# Substitutions in a nanobody against a DMP19 domain protein

The target is a bacterial DNA mimic protein DMP19 C-terminal domain-containing protein.

Target sequence: MLSEKDKRWDRFISEICYRDSATLSEIQKKAVLCFWYDAEMNNGGFSGYSDVFPDTDLKELESALKEIANDDFVDNLRKAITDGKADGWVETDRAFYRFEPSLSTLLEEYVEANKDVIFD

Starting nanobody, numbered sequentially along the chain: EVQLVESGGGLVQPGRSLTLSCAASGSTFDFGMEGWYRQAPGKQRELVAAIVGDRLIYADSVKGRFTISRDNAKNSIYLQMNSLRPEDTALYYCARLARRDGFTWYWGQGTQVTVSS

Co-folded model of the target and the binder:
Amino acid sequence: MLSEKDKRWDRFISEICYRDSATLSEIQKKAVLCFWYDAEMNNGGFSGYSDVFPDTDLKELESALKEIANDDFVDNLRKAITDGKADGWVETDRAFYRFEPSLSTLLEEYVEANKDVIFD
Amino acid sequence: EVQLVESGGGLVQPGRSLTLSCAASGSTFDFGMEGWYRQAPGKQRELVAAIVGDRLIYADSVKGRFTISRDNAKNSIYLQMNSLRPEDTALYYCARLARRDGFTWYWGQGTQVTVSS
């Protein structure tokens, strides 16, 4: 049996995450940026994310991580941009995988905390 | 540890059918989202089809031609692709998001589908 939190998370994915960004509110855009960043960081790491989403405004992603996650994720992104190429983003990716709470957790809590405004 | 293994890709002529499979090996989890994505050379990755809770989601370009399904006994999802077109040529990935404390993403390596004469 799915909890109300699980049902709300499924609704967030199905209703919001696959939409054209031009149709999203600012809170929805930030959440969706974090959703796909988390997904691709857990696929091919930062290099993989950059290949799949080459047109991401990294300032917008940074702003989303600041609001939804924490300074550890923000600092890691900043280091990925400035220094990460030197080691093929190995340290960027290792740090991402070790953060507690995970970005997945932080995003789910953000959707819960903003349940009254994040849906249309 | 869970690994996703895709199969069923290949070279086919336009109008033909293929079935893609994505099996999870190892311990199973409750997967809240399960889906197929594709990426053609020089394009961004796009959704093809997904199961999210009780909802099915299809990209407009594949509606009526592709069907996603799940076999719980085999812990597998499938993509039945009918009436294939050259535009369906891409590397097809499965991804599954397990329900855990904070969710865990799993991705397959991809299987190539090429539709040409």

All structures and binding effects described here are computed and would need to be confirmed by experiment.

## Round 1: R99Y

The binder bearing R99Y is predicted to engage the target far less tightly than the starting design does. In CDR3, R99 lies against target L2 and D6 and forms a salt bridge with target D10. With tyrosine, the binder cannot be placed reliably, plausibly because a neutral ring cannot replace a positive charge beside these acidic residues. The starting sequence remains the working design.

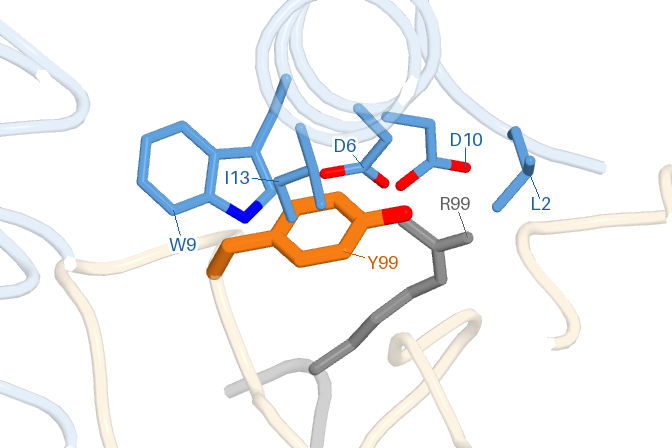
R99Y laid onto the earlier pose, with the old side chain in gray, the new one in orange and target L2, D6, W9, D10 and I13 in blue. Dashes in these pictures mark polar contacts in a single prediction; only those that persist from model to model count as bonds in the text.

## Round 2: T28I

T28I appears to impair predicted binding severely and is not kept. Neither threonine nor isoleucine at this CDR1 position makes a lasting contact with the target, yet the variant docks differently. The contacts do not explain the loss.

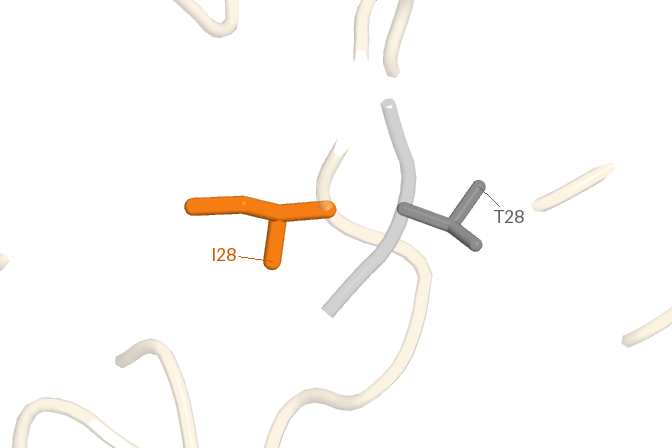
T28I, with the old binder laid onto the new pose and no target residue close enough to draw.

## Round 3: R99F

Variant R99F gives a large loss in predicted affinity and is discarded. Phenylalanine cannot form the salt bridge that arginine makes with target D10, and no dependable binding mode emerges. Since the ring fares badly with or without a hydroxyl, the missing charge or flexibility of arginine is the likely cause.

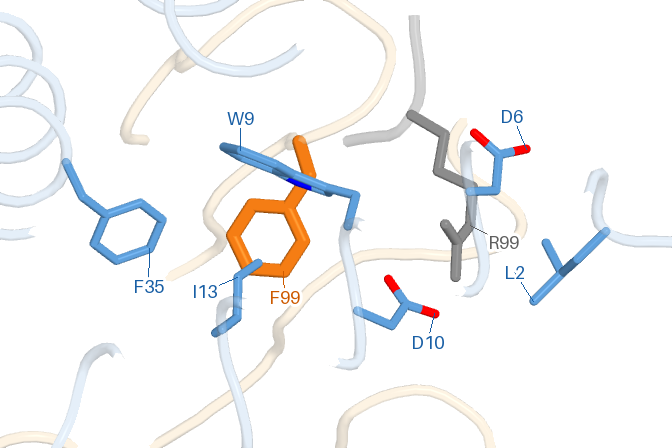
R99F laid onto the earlier pose, with target L2, D6, W9, D10, I13 and F35.

## Round 4: V52Y

The binder bearing V52Y is expected to hold the target much more weakly than the working design does. V52, in CDR2, rests against D10, I13 and S14 on a target helix. The tyrosine variant has no well-defined placement, which suggests that this space suits a compact side chain and cannot take a large ring. Valine stays.

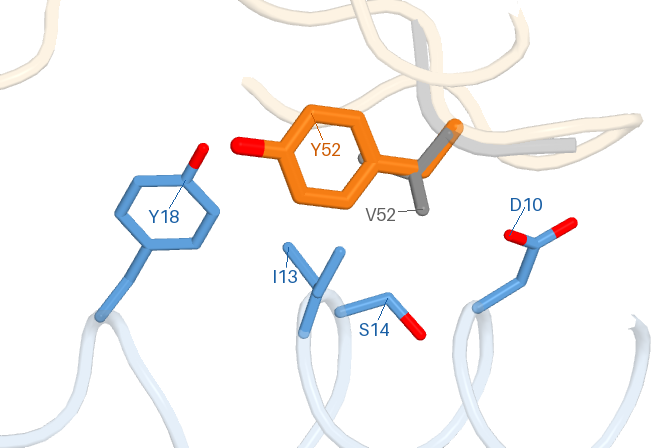
V52Y laid onto the earlier pose, with target D10, I13, S14 and Y18.

## Round 5: D101G

D101G appears to weaken modelled binding, so aspartate is retained. This CDR3 position has no persistent contact with the target before or after the substitution. Glycine might loosen the loop that presents binder R99 and W105, but the contacts themselves offer no explanation.

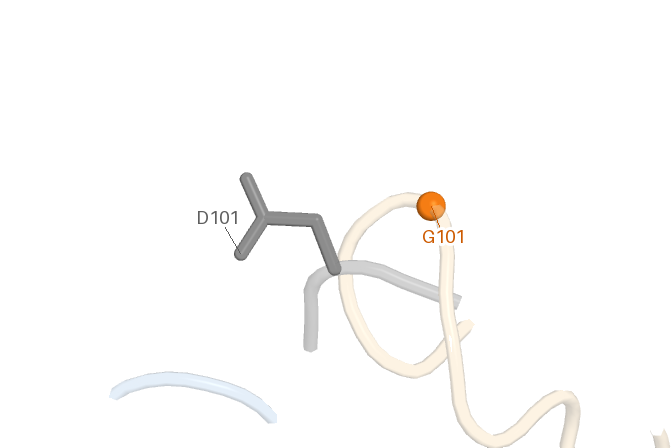
D101G, with no target residue near enough to be shown.

## Round 6: I57T

Variant I57T shows a steep drop in predicted affinity and is set aside. I57, in CDR2, sits against target S14 and Y18, whereas the threonine variant cannot be positioned with confidence. Threonine is also branched but is smaller and more polar, so it probably gives the Y18 ring too little hydrophobic cover.

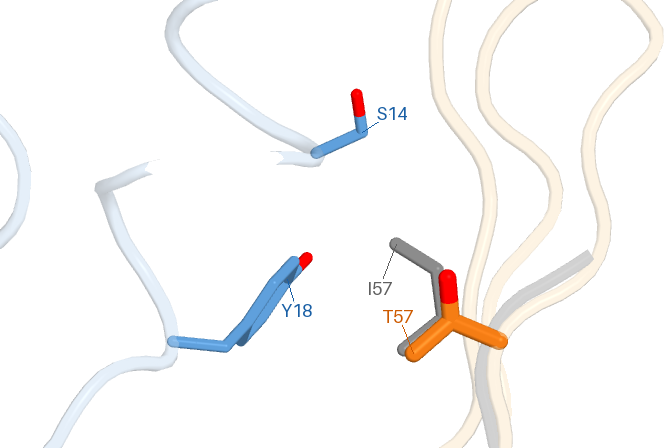
I57T laid onto the earlier pose, with target S14 and Y18.

## Round 7: G53K

The binder bearing G53K is computed to engage the target far less tightly than the working design does. G53, in CDR2, only grazes target D10. Although lysine could in principle pair with that carboxylate, the variant finds no reliable orientation. The loop may need the small size or backbone freedom of glycine, which is kept.

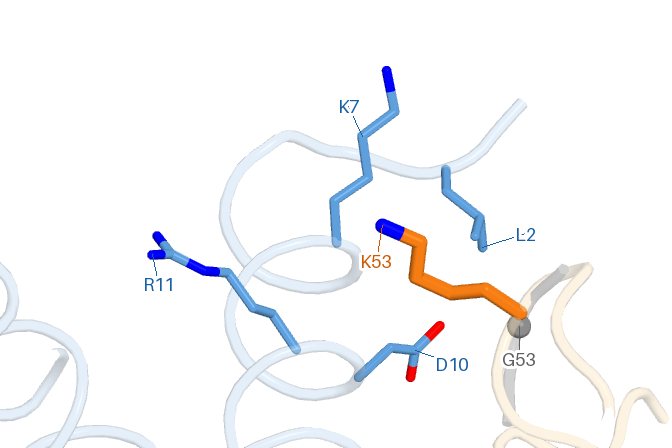
G53K laid onto the earlier pose, with target L2, K7, D10 and R11.

## Round 8: M33A

M33A appears to improve predicted binding to the target. Alanine at this CDR1 position preserves the contact that methionine makes with target I13, and binder A50 now meets target Y18. A reasonable inference is that the long methionine is more than the site needs, and trimming it lets the neighboring surfaces settle together. M33A enters the working design.

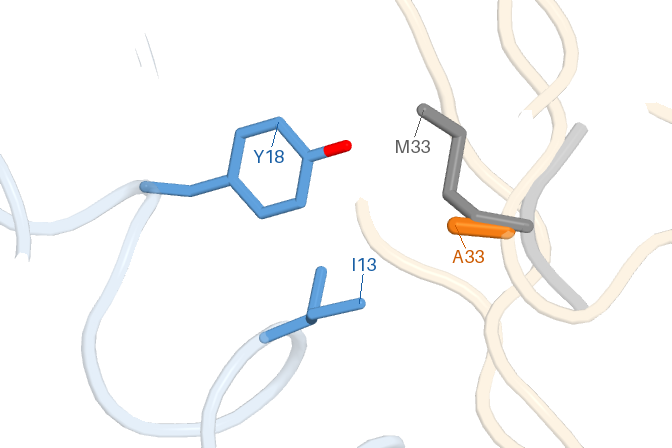
M33A, with target I13 and Y18.

## Round 9: G32A

Variant G32A yields a gain in predicted affinity. Glycine at this CDR1 position brushes only target D10, while alanine lightly touches W9, D10 and I13. The added methyl group may fill a small gap against the target helix or steady the binder loop. The working design becomes G32A/M33A.

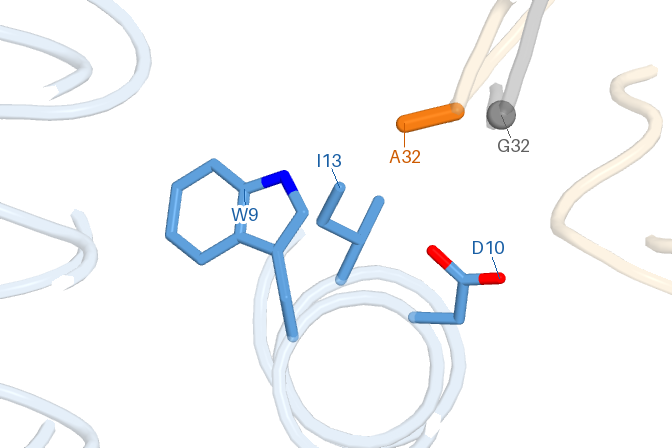
G32A, with target W9, D10 and I13.

## Round 10: F103A

The binder bearing F103A is predicted to engage the target more tightly than the working design does. In CDR3, F103 contacts target W9, S104 and E108, and its backbone hydrogen-bonds to S104. Alanine gives up the side-chain contacts, but its backbone bonds to both target S102 and S104. Nearby, binder G102 loses its backbone bond to target S102, and binder T104 gains a hydrogen bond to target N42.

Removing the ring seems to let the loop adopt a better hydrogen-bonding arrangement, which outweighs the lost packing. The working design becomes G32A/M33A/F103A.

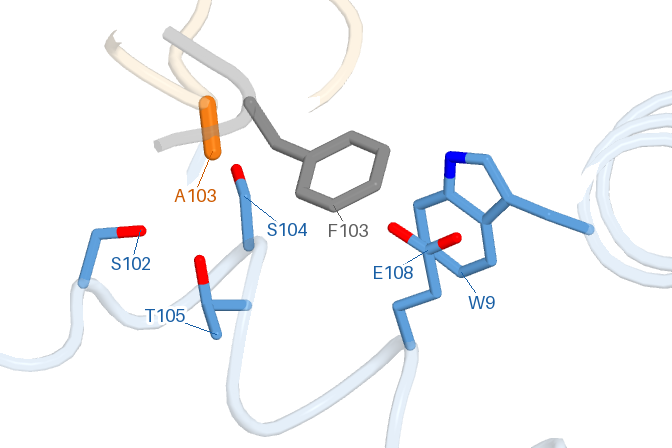
F103A, with target W9, S102, S104, T105 and E108.

## Round 11: R99Y

R99Y, now made in the G32A/M33A/F103A background, appears to impair computed binding greatly. The salt bridge to target D10 and the contacts with L2 and D6 disappear. The binder adopts another pose, in which tyrosine lies against target D10 and I13 and makes a backbone hydrogen bond to W9. These contacts apparently cannot make up for the charge pair, and arginine is retained.

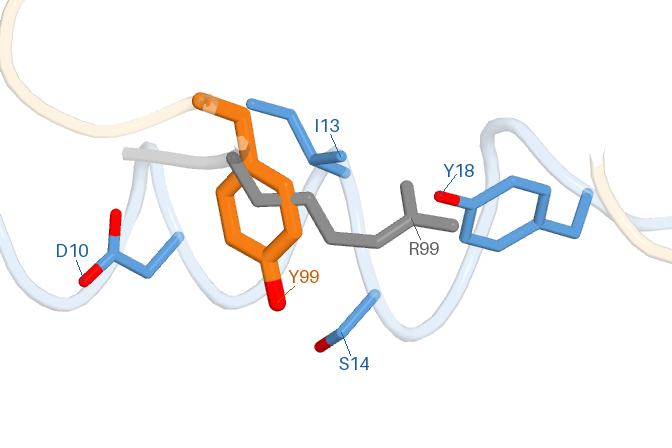
R99Y, with the old binder laid onto the new pose beside target D10, I13, S14 and Y18.

## Round 12: W105L

Variant W105L brings a loss in predicted affinity and is not adopted. W105, in CDR3, spans target F35, D38, A39 and N42. Leucine instead touches target W36 and A39, and its backbone hydrogen-bonds to the A39 backbone and to N43.

The binder also shifts. Its A33 trades target I13 for Y18, its V52 reaches Y18, and its R55 bonds to the backbone of target S14, while its Y37 loses both packing and a hydrogen bond with Y18. The broad indole ring therefore probably helps to hold the whole interface in register.

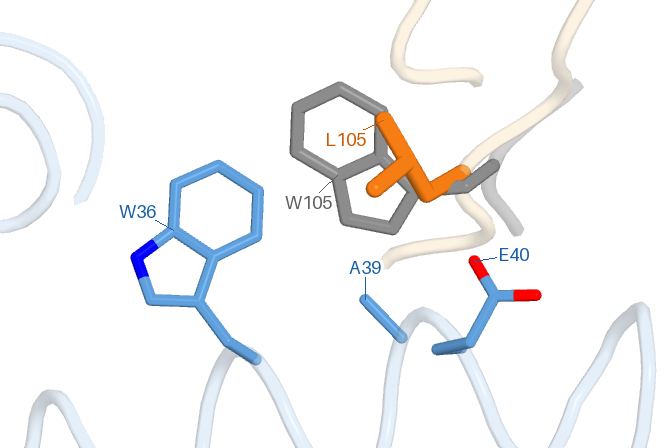
W105L, with the old binder laid onto the new pose beside target W36, A39 and E40.

## Round 13: T104V

The binder bearing T104V is expected to bind much less tightly than the working design does. Valine resembles threonine in shape but lacks the hydroxyl, and this CDR3 residue exchanges its hydrogen bond to target N42 for a glancing contact with target S104. Binder A103 also loses its backbone bond to target S102. The hydroxyl thus seems to support the local polar network, and threonine stays.

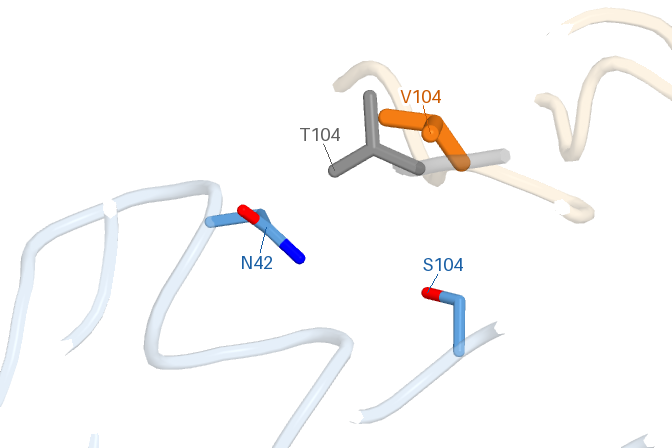
T104V, with target N42 and S104.

## Round 14: A50Y

A50Y appears to weaken predicted binding sharply and is dropped. A50, in CDR2, lies against target Y18. Tyrosine instead hydrogen-bonds to target E40 and contacts target E40 and V52, with the binder docked in another way. The ring probably does not fit beside Y18, so its new contacts come at the cost of the original arrangement.

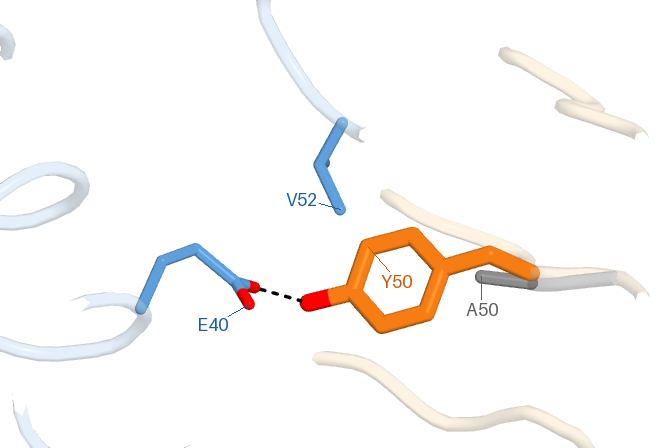
A50Y, with the old binder laid onto the new pose beside target E40 and V52.

## Round 15: G53E

Variant G53E shows a loss in predicted affinity and is not carried forward. Where glycine just skims target D10, glutamate reaches target L2 but puts a negative charge near D10, and binder R99 loses its contact with target D6. Repulsion may contribute. However, lysine is also disfavored here, so the shared problem is more likely the addition of a long side chain.

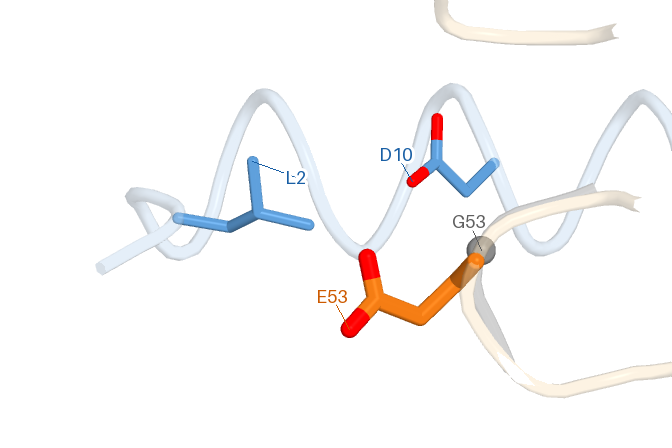
G53E, with target L2 and D10.

## Round 16: A32G

The binder bearing A32G is modelled to engage the target less tightly than the working design does. The return to glycine removes the light contacts with target W9 and I13, leaving only D10. In CDR3, R99 parts from target D6, and the hydrogen bonds from A103 to target S102 and from T104 to target N42 are lost. This agrees with round 9 and suggests that the methyl group also helps to seat CDR3. Alanine is retained.

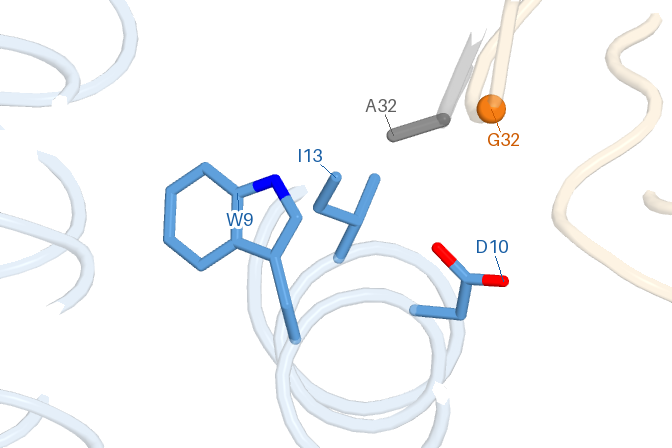
A32G, with target W9, D10 and I13.

## Final design

The best design overall is G32A/M33A/F103A, which is predicted to bind far better than the starting nanobody and has a confidently modelled interface.

Final sequence: EVQLVESGGGLVQPGRSLTLSCAASGSTFDFAAEGWYRQAPGKQRELVAAIVGDRLIYADSVKGRFTISRDNAKNSIYLQMNSLRPEDTALYYCARLARRDGATWYWGQGTQVTVSS

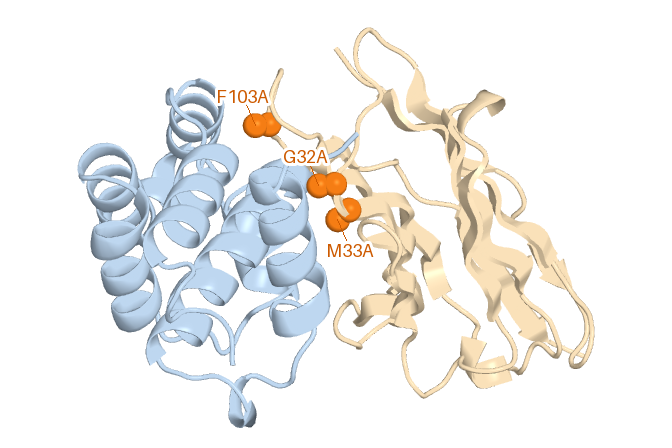
The whole final complex, with the target in pale blue, the binder in pale orange and the side chains of G32A/M33A/F103A as orange spheres.

## What this target wants from a binder

Along the target helix running from D6 to E15, the predictions favor positive charges flanking modest nonpolar side chains. In the final complex, binder R99 pairs with target D10, R100 with D6 and R55 with E15, although R99 is the only one of these arginines varied. Binder L97 covers target W9, while A32, A33 and V52 fit around target I13.

Target Y18 is surrounded by binder L47, A50, I57 and Y37, the last also supplying a hydrogen bond. Here the predictions prefer a small residue at position 50 and a hydrophobic one at 57. The target surface from F35 to N43 takes the large aromatic rings of binder W105 and framework W107, together with a salt bridge from framework R45 to target E40. Alanine at binder position 103 and a hydroxyl at 104 are favored, apparently because they support hydrogen bonds to target S102, S104 and N42.

The predictions disfavor aromatic replacements at binder positions 50, 52 and 99, long charged side chains at 53, and reducing I57 to threonine or W105 to leucine. They also disfavor glycine at 32 and valine at 104, as well as T28I and D101G, even though those two positions make no steady contact. Overall, they favor keeping the charge pairs and hydrogen bonds while using alanine at 32, 33 and 103 to refine the fit.